Engineer: The target is an enzyme of heme biosynthesis from Cytophagales, possibly just one domain: MNSDRIKLLEQYITDDPDDPFNHYALGLELSKTDKPKAKKIFDDLISKKPEYVPTYYQAALVCLELSLTEQAVVIINQGIIKAKEQTNLKAANELRSLLDELE

The starting nanobody, numbered sequentially along its chain, is: QVQLVESGGGLVQAGGSLRLSCAASGRTSSIAIMGWFRQAPGKERESVAAIRWSSGSTHYADSVKGRFTISRDNSKNTVYLQMNSLKPEDTAVYYCAALTLDSSAYGQVYMYWGQGTQVTVSS

Modelled complex:
Amino acid sequence: MNSDRIKLLEQYITDDPDDPFNHYALGLELSKTDKPKAKKIFDDLISKKPEYVPTYYQAALVCLELSLTEQAVVIINQGIIKAKEQTNLKAANELRSLLDELE
Amino acid sequence: QVQLVESGGGLVQAGGSLRLSCAASGRTSSIAIMGWFRQAPGKERESVAAIRWSSGSTHYADSVKGRFTISRDNSKNTVYLQMNSLKPEDTAVYYCAALTLDSSAYGQVYMYWGQGTQVTVSS
Repeated sequence: MNSDRIKLLEQYITDDPDDPFNHYALGLELSKTDKPKAKKIFDDLISKKPEYVPTYYQAALVCLELSLTEQAVVIINQGIIKAKEQTNLKAANELRSLLDELE
Repeated sequence: QVQLVESGGGLVQAGGSLRLSCAASGRTSSIAIMGWFRQAPGKERESVAAIRWSSGSTHYADSVKGRFTISRDNSKNTVYLQMNSLKPEDTAVYYCAALTLDSSAYGQVYMYWGQGTQVTVSS
């Protein structure tokens, strides 16, 4: 557990609640110890900041770890669309690879 | 792989000023946040100030607001901490830190630390 990282991110979220990086980084840290809380953070990010491509891969992994495979597939497909819209073909291919493992 | 090198620490009288610098090298394009932590003897390390690399948005601990100012020079991958109106309570080792986000869809976040620089404020 990296308490310095968590403390910094929580303080930054208070000061800049609209920056997706701070929420994403906190969700990623929590995904190691509190998957339901991480899922909530990632779901909120997808809803409020759907263009923030980093969210999708890690949100899908949390869903898979919670045995929510249908949700993971939906999230991966959403992420592929957003990555392609931004010409981020590397991210789209990495998401496609994860999707292929599920099909 | 980011390396951070601090400078600017030293001994100063209460009420005085110091300016800390932290230069980042290595894979600096991945830097998302840079900032400063401090640790006084026998105390937990605490966040002091941080700056969001993309927006320039800043954060300060309550104990330093109005006295310390964080700034950056993106062309040199360097952050500065201007410390004014220093108090004996500000005595600590100050550490530069960076949070990075890799560019892959995997989206890993790493935290890197400098070696620390001593700031001593005498009464």

Analyst: All structures and effects on binding here are computed predictions, presumably reasonable guesses, and none is measured.

Engineer: What does glycine do in place of the binder's Leu99, a CDR3 residue resting against target Arg5, Leu9 and Phe21?

Analyst: It is predicted to diminish binding. Gly99 makes no lasting contact, the binder shifts, and framework salt bridges to target Asp4 and Lys7 disappear. Removing the side chain probably leaves a hydrophobic patch unfilled.

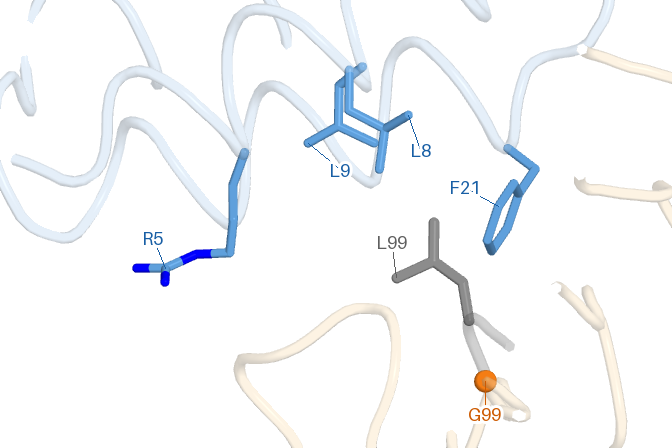
Glycine in place of Leu99 near target Arg5, Leu9 and Phe21, with the old side chain gray, the new orange and target residues blue. Throughout, dashed lines are the polar contacts of just the one model drawn; the text goes by what most predictions agree on, which may be fewer bonds.

Engineer: And isoleucine in place of Leu101, which lies against target Phe21 and Tyr24 from CDR3?

Analyst: That candidate is superior by the score and becomes the running best. Ile101 keeps both aromatic partners and adds target Pro54, so its different branching seems to fit this nonpolar surface better.

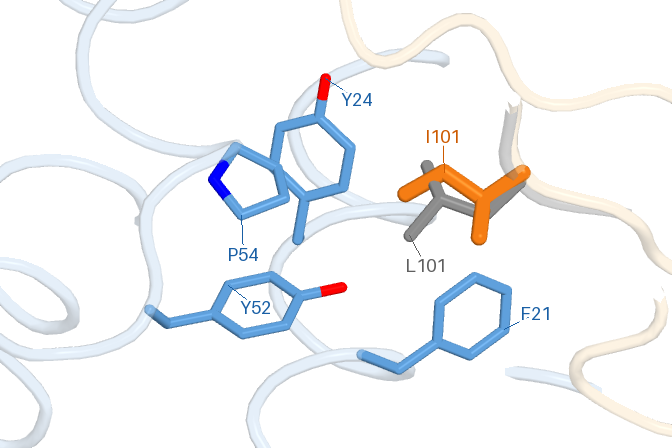
Isoleucine in place of Leu101, with target Phe21, Tyr24 and Pro54.

Engineer: Take isoleucine in place of Arg52 and lysine in place of His59, both in CDR2, plus tryptophan in place of Gly107 in CDR3. Arg52 salt-bridges target Asp19, His59 hydrogen-bonds to target Gln11 and Asp15, and Gly107's backbone bonds to target Tyr24.

Analyst: Predicted binding diminishes sharply. The salt bridge and histidine's hydrogen bonds go. Trp107 reaches target Tyr57, Ala91 and Glu94, perhaps displacing binder Ala105, which loses contacts with them. Any of these could be responsible.

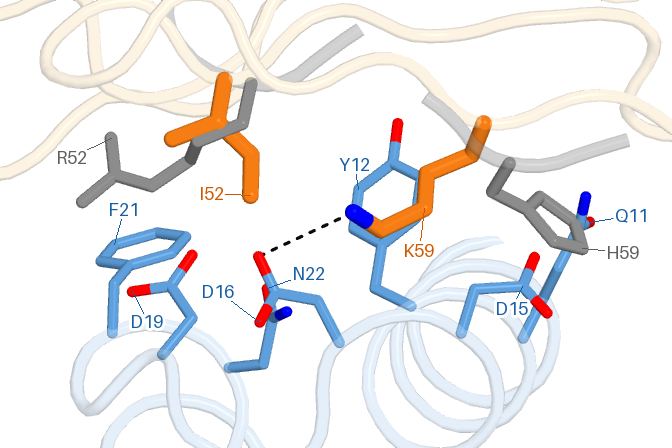
Isoleucine in place of Arg52 and lysine in place of His59, with target Gln11, Asp15 and Asp19.

Engineer: How about valine in place of Ile33, asparagine in place of Ile51 and methionine in place of Ser104? Ile33, in CDR1, contacts target Tyr12 and Phe21. Ile51 only grazes Tyr12, and Ser104 grazes target Lys90 and Glu94.

Analyst: This one is far inferior by the score. No reliable binding arrangement emerges, so contacts cannot explain why.

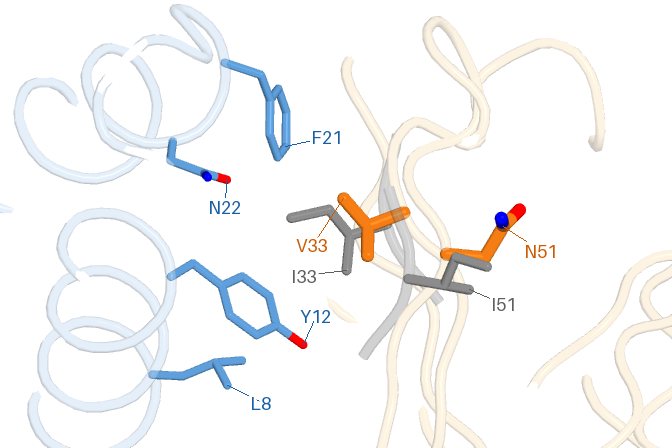
Valine in place of Ile33 and asparagine in place of Ile51, near target Tyr12 and Phe21.

Engineer: Suppose valine in place of Ile33 comes instead with isoleucine in place of Thr58 and histidine in place of Gly107. Thr58 just brushes target Tyr12 and Asp15.

Analyst: The set is predicted to diminish binding. Val33 keeps both aromatic contacts, while Ile58 has no steady partner. His107 leans on target Tyr24 and Pro54, and binder Ala105 again loses contacts, possibly through crowding.

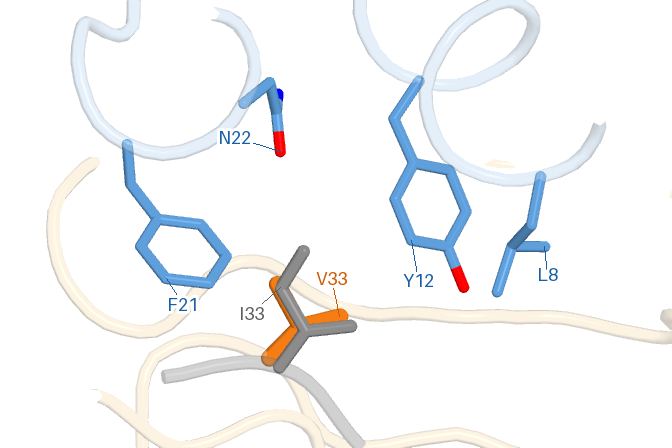
Valine in place of Ile33, with target Tyr12 and Phe21.

Engineer: Consider tyrosine in place of Ser57, asparagine in place of Thr58, arginine in place of Ser104 and methionine in place of Gln108. Ser57 hydrogen-bonds to target Tyr12 and Asp16, while the others are peripheral.

Analyst: By the score, it is much inferior. The new tyrosine trades target Asp16 for Asp15, and Arg104 meets target Lys90, a like charge. Binder Ala105 loses contacts even with Gly107 intact, so its seating seems easily disturbed.

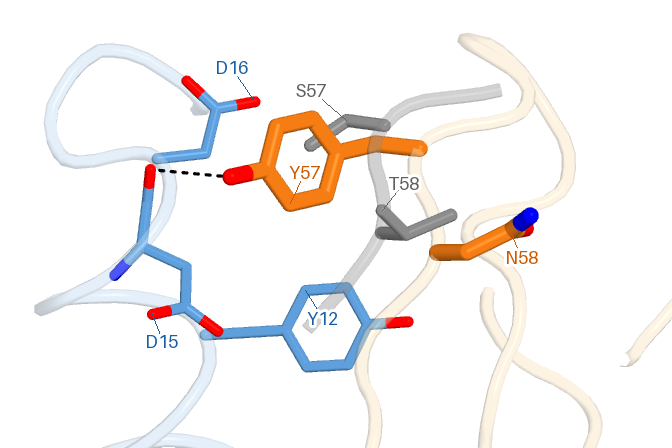
Tyrosine in place of Ser57 and asparagine in place of Thr58, with target Tyr12, Asp15 and Asp16.

Engineer: What of valine in place of Ser55, arginine in place of Tyr106 and alanine in place of Gly107? Ser55 has no regular partner. Tyr106 sits against target Tyr57 and Glu94, its backbone bonding to target Tyr24 and Gln58.

Analyst: A large drop in binding is predicted. Val55 skims target Asp16, Arg106 gives up Glu94 but hydrogen-bonds to Tyr57, and Ala107 touches Tyr24 and Pro54. These contacts don't explain the drop, though the loop may need glycine's flexibility.

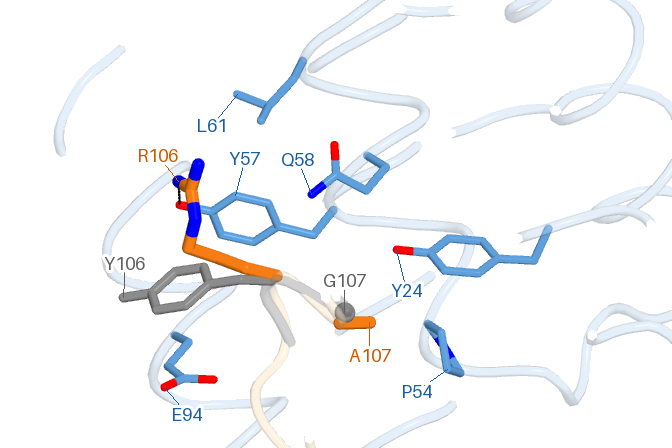
Arginine in place of Tyr106 and alanine in place of Gly107, with target Tyr24, Tyr57 and Gln58.

Engineer: And glutamate alone in place of Met111, which rests on target Arg5 from CDR3?

Analyst: It is inferior by the score. Glu111 forms a salt bridge with Arg5, but binder Leu99 loses its contact there. The charge pair may not repay the lost packing and the cost of shedding water.

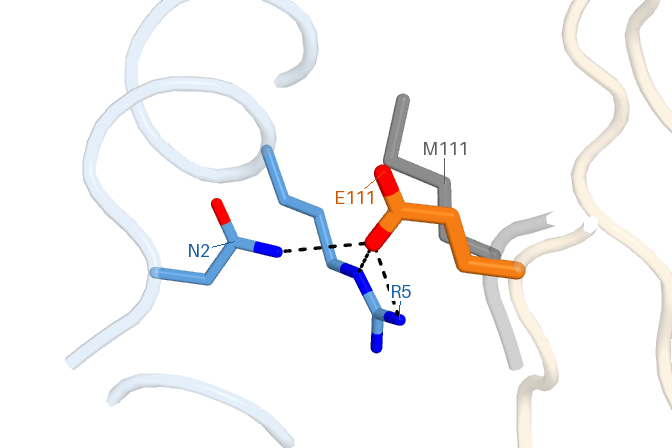
Glutamate in place of Met111, beside target Asn2 and Arg5.

Engineer: Now take leucine in place of Ile33, valine in place of Ile51, lysine in place of Ser104 and proline in place of Tyr106. That covers the contacts with target Tyr12 and Phe21, two marginal positions, and the backbone bonds to target Tyr24 and Gln58.

Analyst: These are predicted to diminish binding greatly, and the binder's placement becomes uncertain. Proline lacks a backbone hydrogen to donate, which could matter, but its effect isn't isolated.

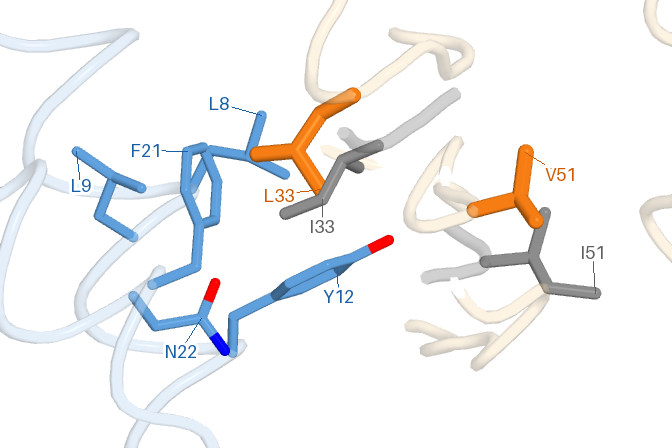
Leucine in place of Ile33 and valine in place of Ile51, near target Tyr12 and Phe21.

Engineer: What about arginine in place of Ser57, arginine in place of Tyr106 and glutamate in place of Met111? The old residues meet target Tyr12 and Asp16, the Tyr57 region, and Arg5, respectively.

Analyst: Together they are predicted to boost binding, and all three join Ile101 in the running best. Arg57 salt-bridges Asp16, Arg106 hydrogen-bonds to target Tyr57, and Glu111 pairs with Arg5, although the framework's salt bridges go. Matching charges may help, but Glu111 loses on its own and Arg106 appears in an earlier losing set, so context seems to matter.

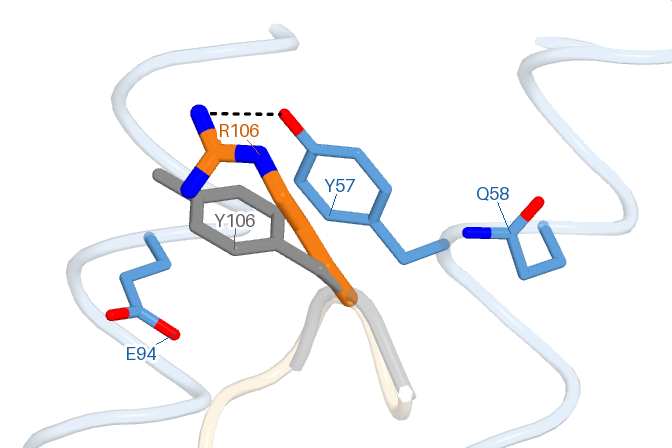
Arginine in place of Tyr106, with target Tyr57, Gln58 and Glu94.

Engineer: Try arginine in place of Ala32, phenylalanine in place of Ser104, leucine in place of Ala105 and proline in place of Gly107. Ala32 touches target Phe21, Ser104 grazes target Glu94, Ala105 nestles against target Tyr57, Ala91 and Glu94, and Gly107 bonds to target Tyr24.

Analyst: The candidate is far inferior by the score, with no dependable docking. Enlarging four small residues may overcrowd the interface.

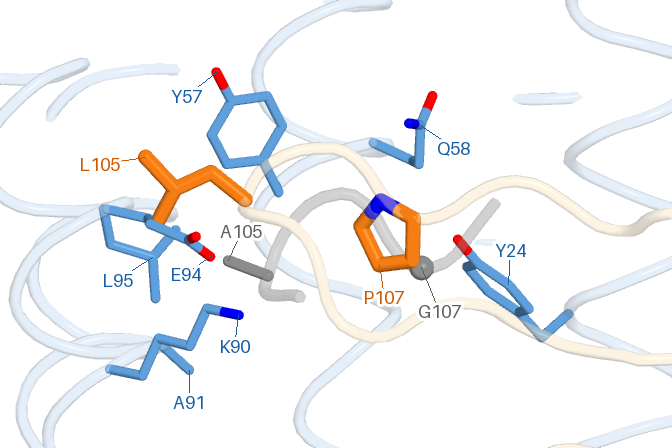
Leucine in place of Ala105 and proline in place of Gly107, overlaid on the earlier pose near target Tyr24, Tyr57 and Glu94.

Engineer: How does lysine in place of Arg52 fare with valine in place of Leu99 and methionine in place of Val109? Arg52 contacts target Asp19 and Phe21, Leu99 also contacts Phe21, and Val109 touches target Leu28.

Analyst: Predicted binding diminishes steeply. Lys52 bridges target Asp16 and Asp19, and Met109 reaches Phe21. But Lys52 and Val99 both leave that ring, and binder Ile101 loses target Pro54. The extra salt bridge may not offset the disturbed packing.

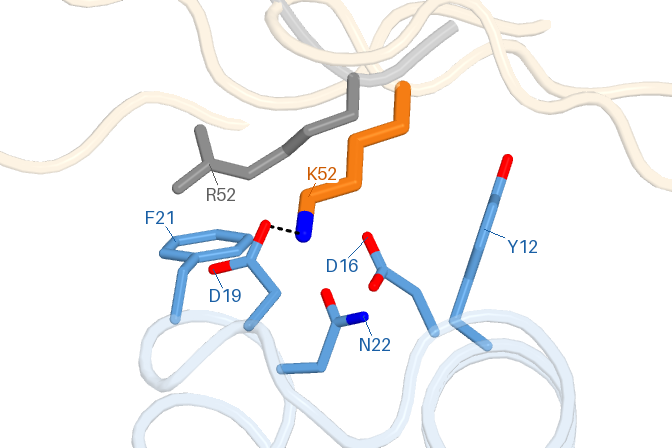
Lysine in place of Arg52, with target Asp16, Asp19 and Phe21.

Engineer: What happens with threonine in place of Ile33, asparagine in place of His59, leucine in place of Ile101 and aspartate in place of Ser104? Between them, the old residues contact target Tyr12, Asp15, Phe21, Tyr24 and Pro54, and graze Glu94.

Analyst: The result is much inferior by the score. Thr33 hardly reaches Tyr12, Asn59 and Asp104 hold nothing steadily, and Leu101 misses Pro54. The losses probably add up.

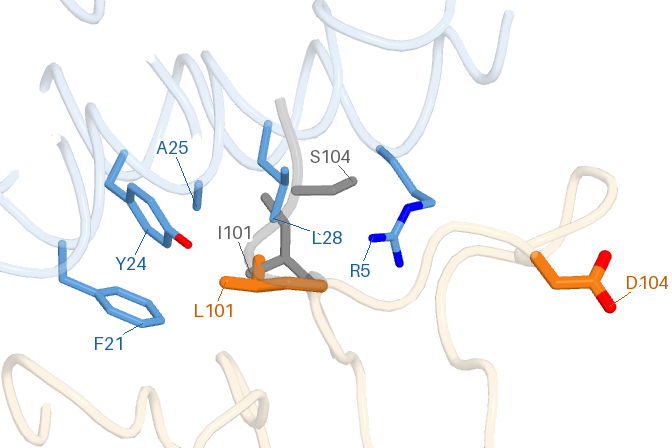
Leucine in place of Ile101 and aspartate in place of Ser104, with the old binder overlaid on the new pose near target Phe21 and Tyr24.

Engineer: Consider tyrosine in place of Ile33, asparagine in place of Ser104 and tryptophan in place of Val109, at the positions facing target Tyr12 and Phe21, Glu94, and Leu28.

Analyst: They are predicted to diminish binding. Tyr33 adds a hydrogen bond to target Asn22, Asn104 settles against Glu94, and Trp109 reaches target Arg5. Binder Glu44 ends up near target Asp4, and that repulsion may contribute, but the cause is unclear.

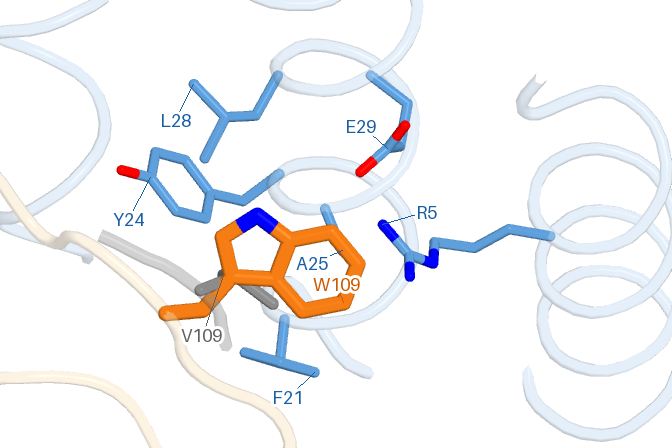
Tryptophan in place of Val109, with target Arg5, Tyr24 and Leu28.

Engineer: And just valine in place of Ala32, the CDR1 residue against target Phe21?

Analyst: That alone is predicted to diminish binding drastically, leaving no trustworthy pose. There is probably too little room beside the ring for a branched side chain.

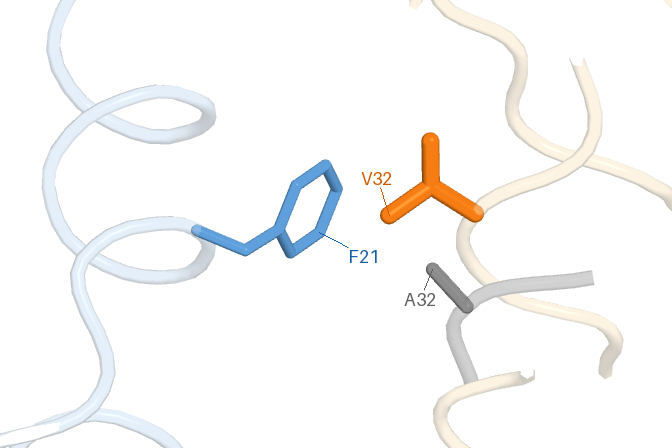
Valine in place of Ala32, next to target Phe21.

Engineer: What about tyrosine in place of Arg52, tyrosine in place of Ser104 and arginine in place of Ala105? Arg52 pairs with target Asp19, and the other two lie by target Glu94.

Analyst: By the score it is far inferior, and no convincing complex forms. Losing the charge pair or overfilling alanine's site could each explain it.

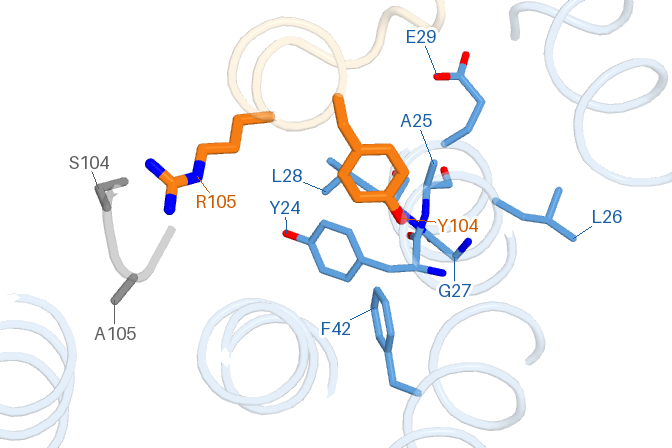
Tyrosine in place of Ser104 and arginine in place of Ala105, overlaid on the earlier pose with target Tyr24 and Leu28.

Engineer: Take proline in place of Ile33, lysine in place of Arg52, aspartate in place of Ile101 and leucine in place of Val109. The old residues cover target Tyr12, Asp19, Phe21, Tyr24, Leu28 and Pro54.

Analyst: Binding is predicted to diminish severely, and the binder has no settled position. Aspartate's charge on a nonpolar patch is one plausible cause among several.

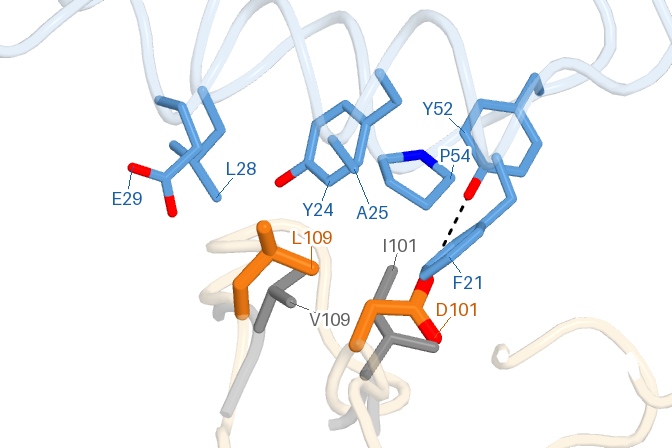
Aspartate in place of Ile101 and leucine in place of Val109, near target Phe21, Tyr24 and Leu28.

Engineer: Suppose tyrosine in place of Ile33 comes with isoleucine in place of Arg57, alanine in place of Gln108 and aspartate in place of Tyr110. Ile33 contacts target Tyr12 and Phe21, Arg57 salt-bridges target Asp16, Gln108 brushes target Leu28 and Gln58, and Tyr110 has no steady partner.

Analyst: This candidate is superior by the score, and all four are kept. Tyr33 retains both aromatic contacts and hydrogen-bonds to Asn22. Ile57 touches Asp16 without a salt bridge, while Ala108 and Asp110 make no lasting contact. Tyr33 may help, but it also appears in a losing set, so credit stays shared.

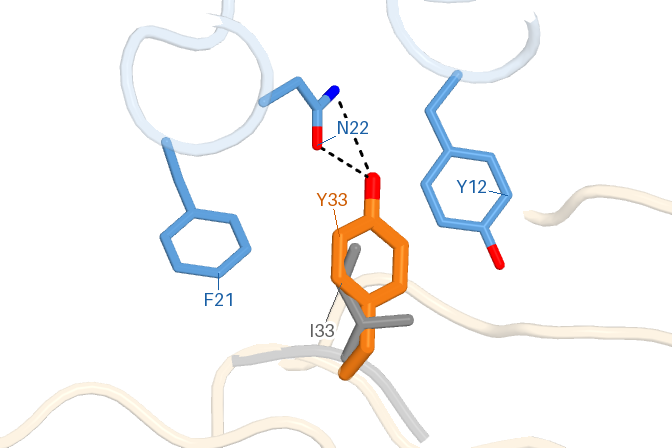
Tyrosine in place of Ile33, with target Tyr12, Phe21 and Asn22.

Engineer: Which design is best overall?

Analyst: That one, far superior to the start by the score and with a confidently predicted interface. It carries Tyr33, Ile57, Ile101, Arg106, Ala108, Asp110 and Glu111: QVQLVESGGGLVQAGGSLRLSCAASGRTSSIAYMGWFRQAPGKERESVAAIRWSSGITHYADSVKGRFTISRDNSKNTVYLQMNSLKPEDTAVYYCAALTIDSSARGAVDEYWGQGTQVTVSS

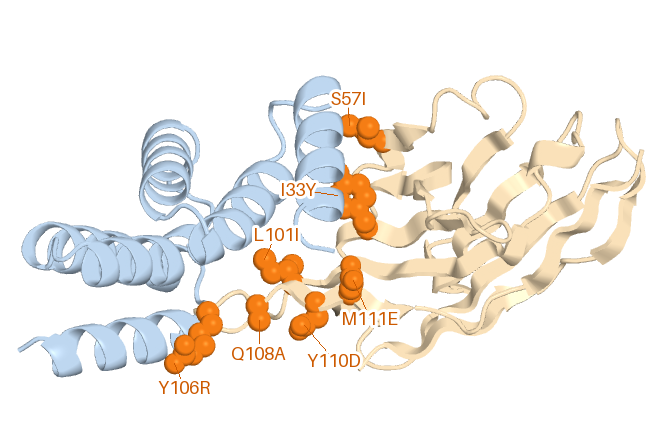
The final complex, with the target pale blue, the binder pale orange and side chains that differ from the start as orange spheres.

Engineer: What does this target want from a binder?

Analyst: The predictions favor close nonpolar packing around target Tyr12, Phe21 and Tyr24. On the binder, that means small Ala32, a large hydrophobic residue at 33, Leu99, Ile101 and Val109. Isoleucine at 101 is the only gain traced to a single replacement.

Around that patch, the favored design pairs binder Arg52 with target Asp19 and binder His59 with target Asp15. In CDR3, small Ala105 and Gly107 flank Arg106, and their backbones bond to target Glu94, Tyr24 and Gln58. Glu111 against target Arg5 is favored only in combination, and a salt bridge to target Asp16 appears dispensable.

The predictions argue against enlarging Ala32 or stripping away Leu99's side chain. Changing binder Arg52, His59, Ser104, Ala105 or Gly107 also looks risky, though that evidence comes only from combined replacements.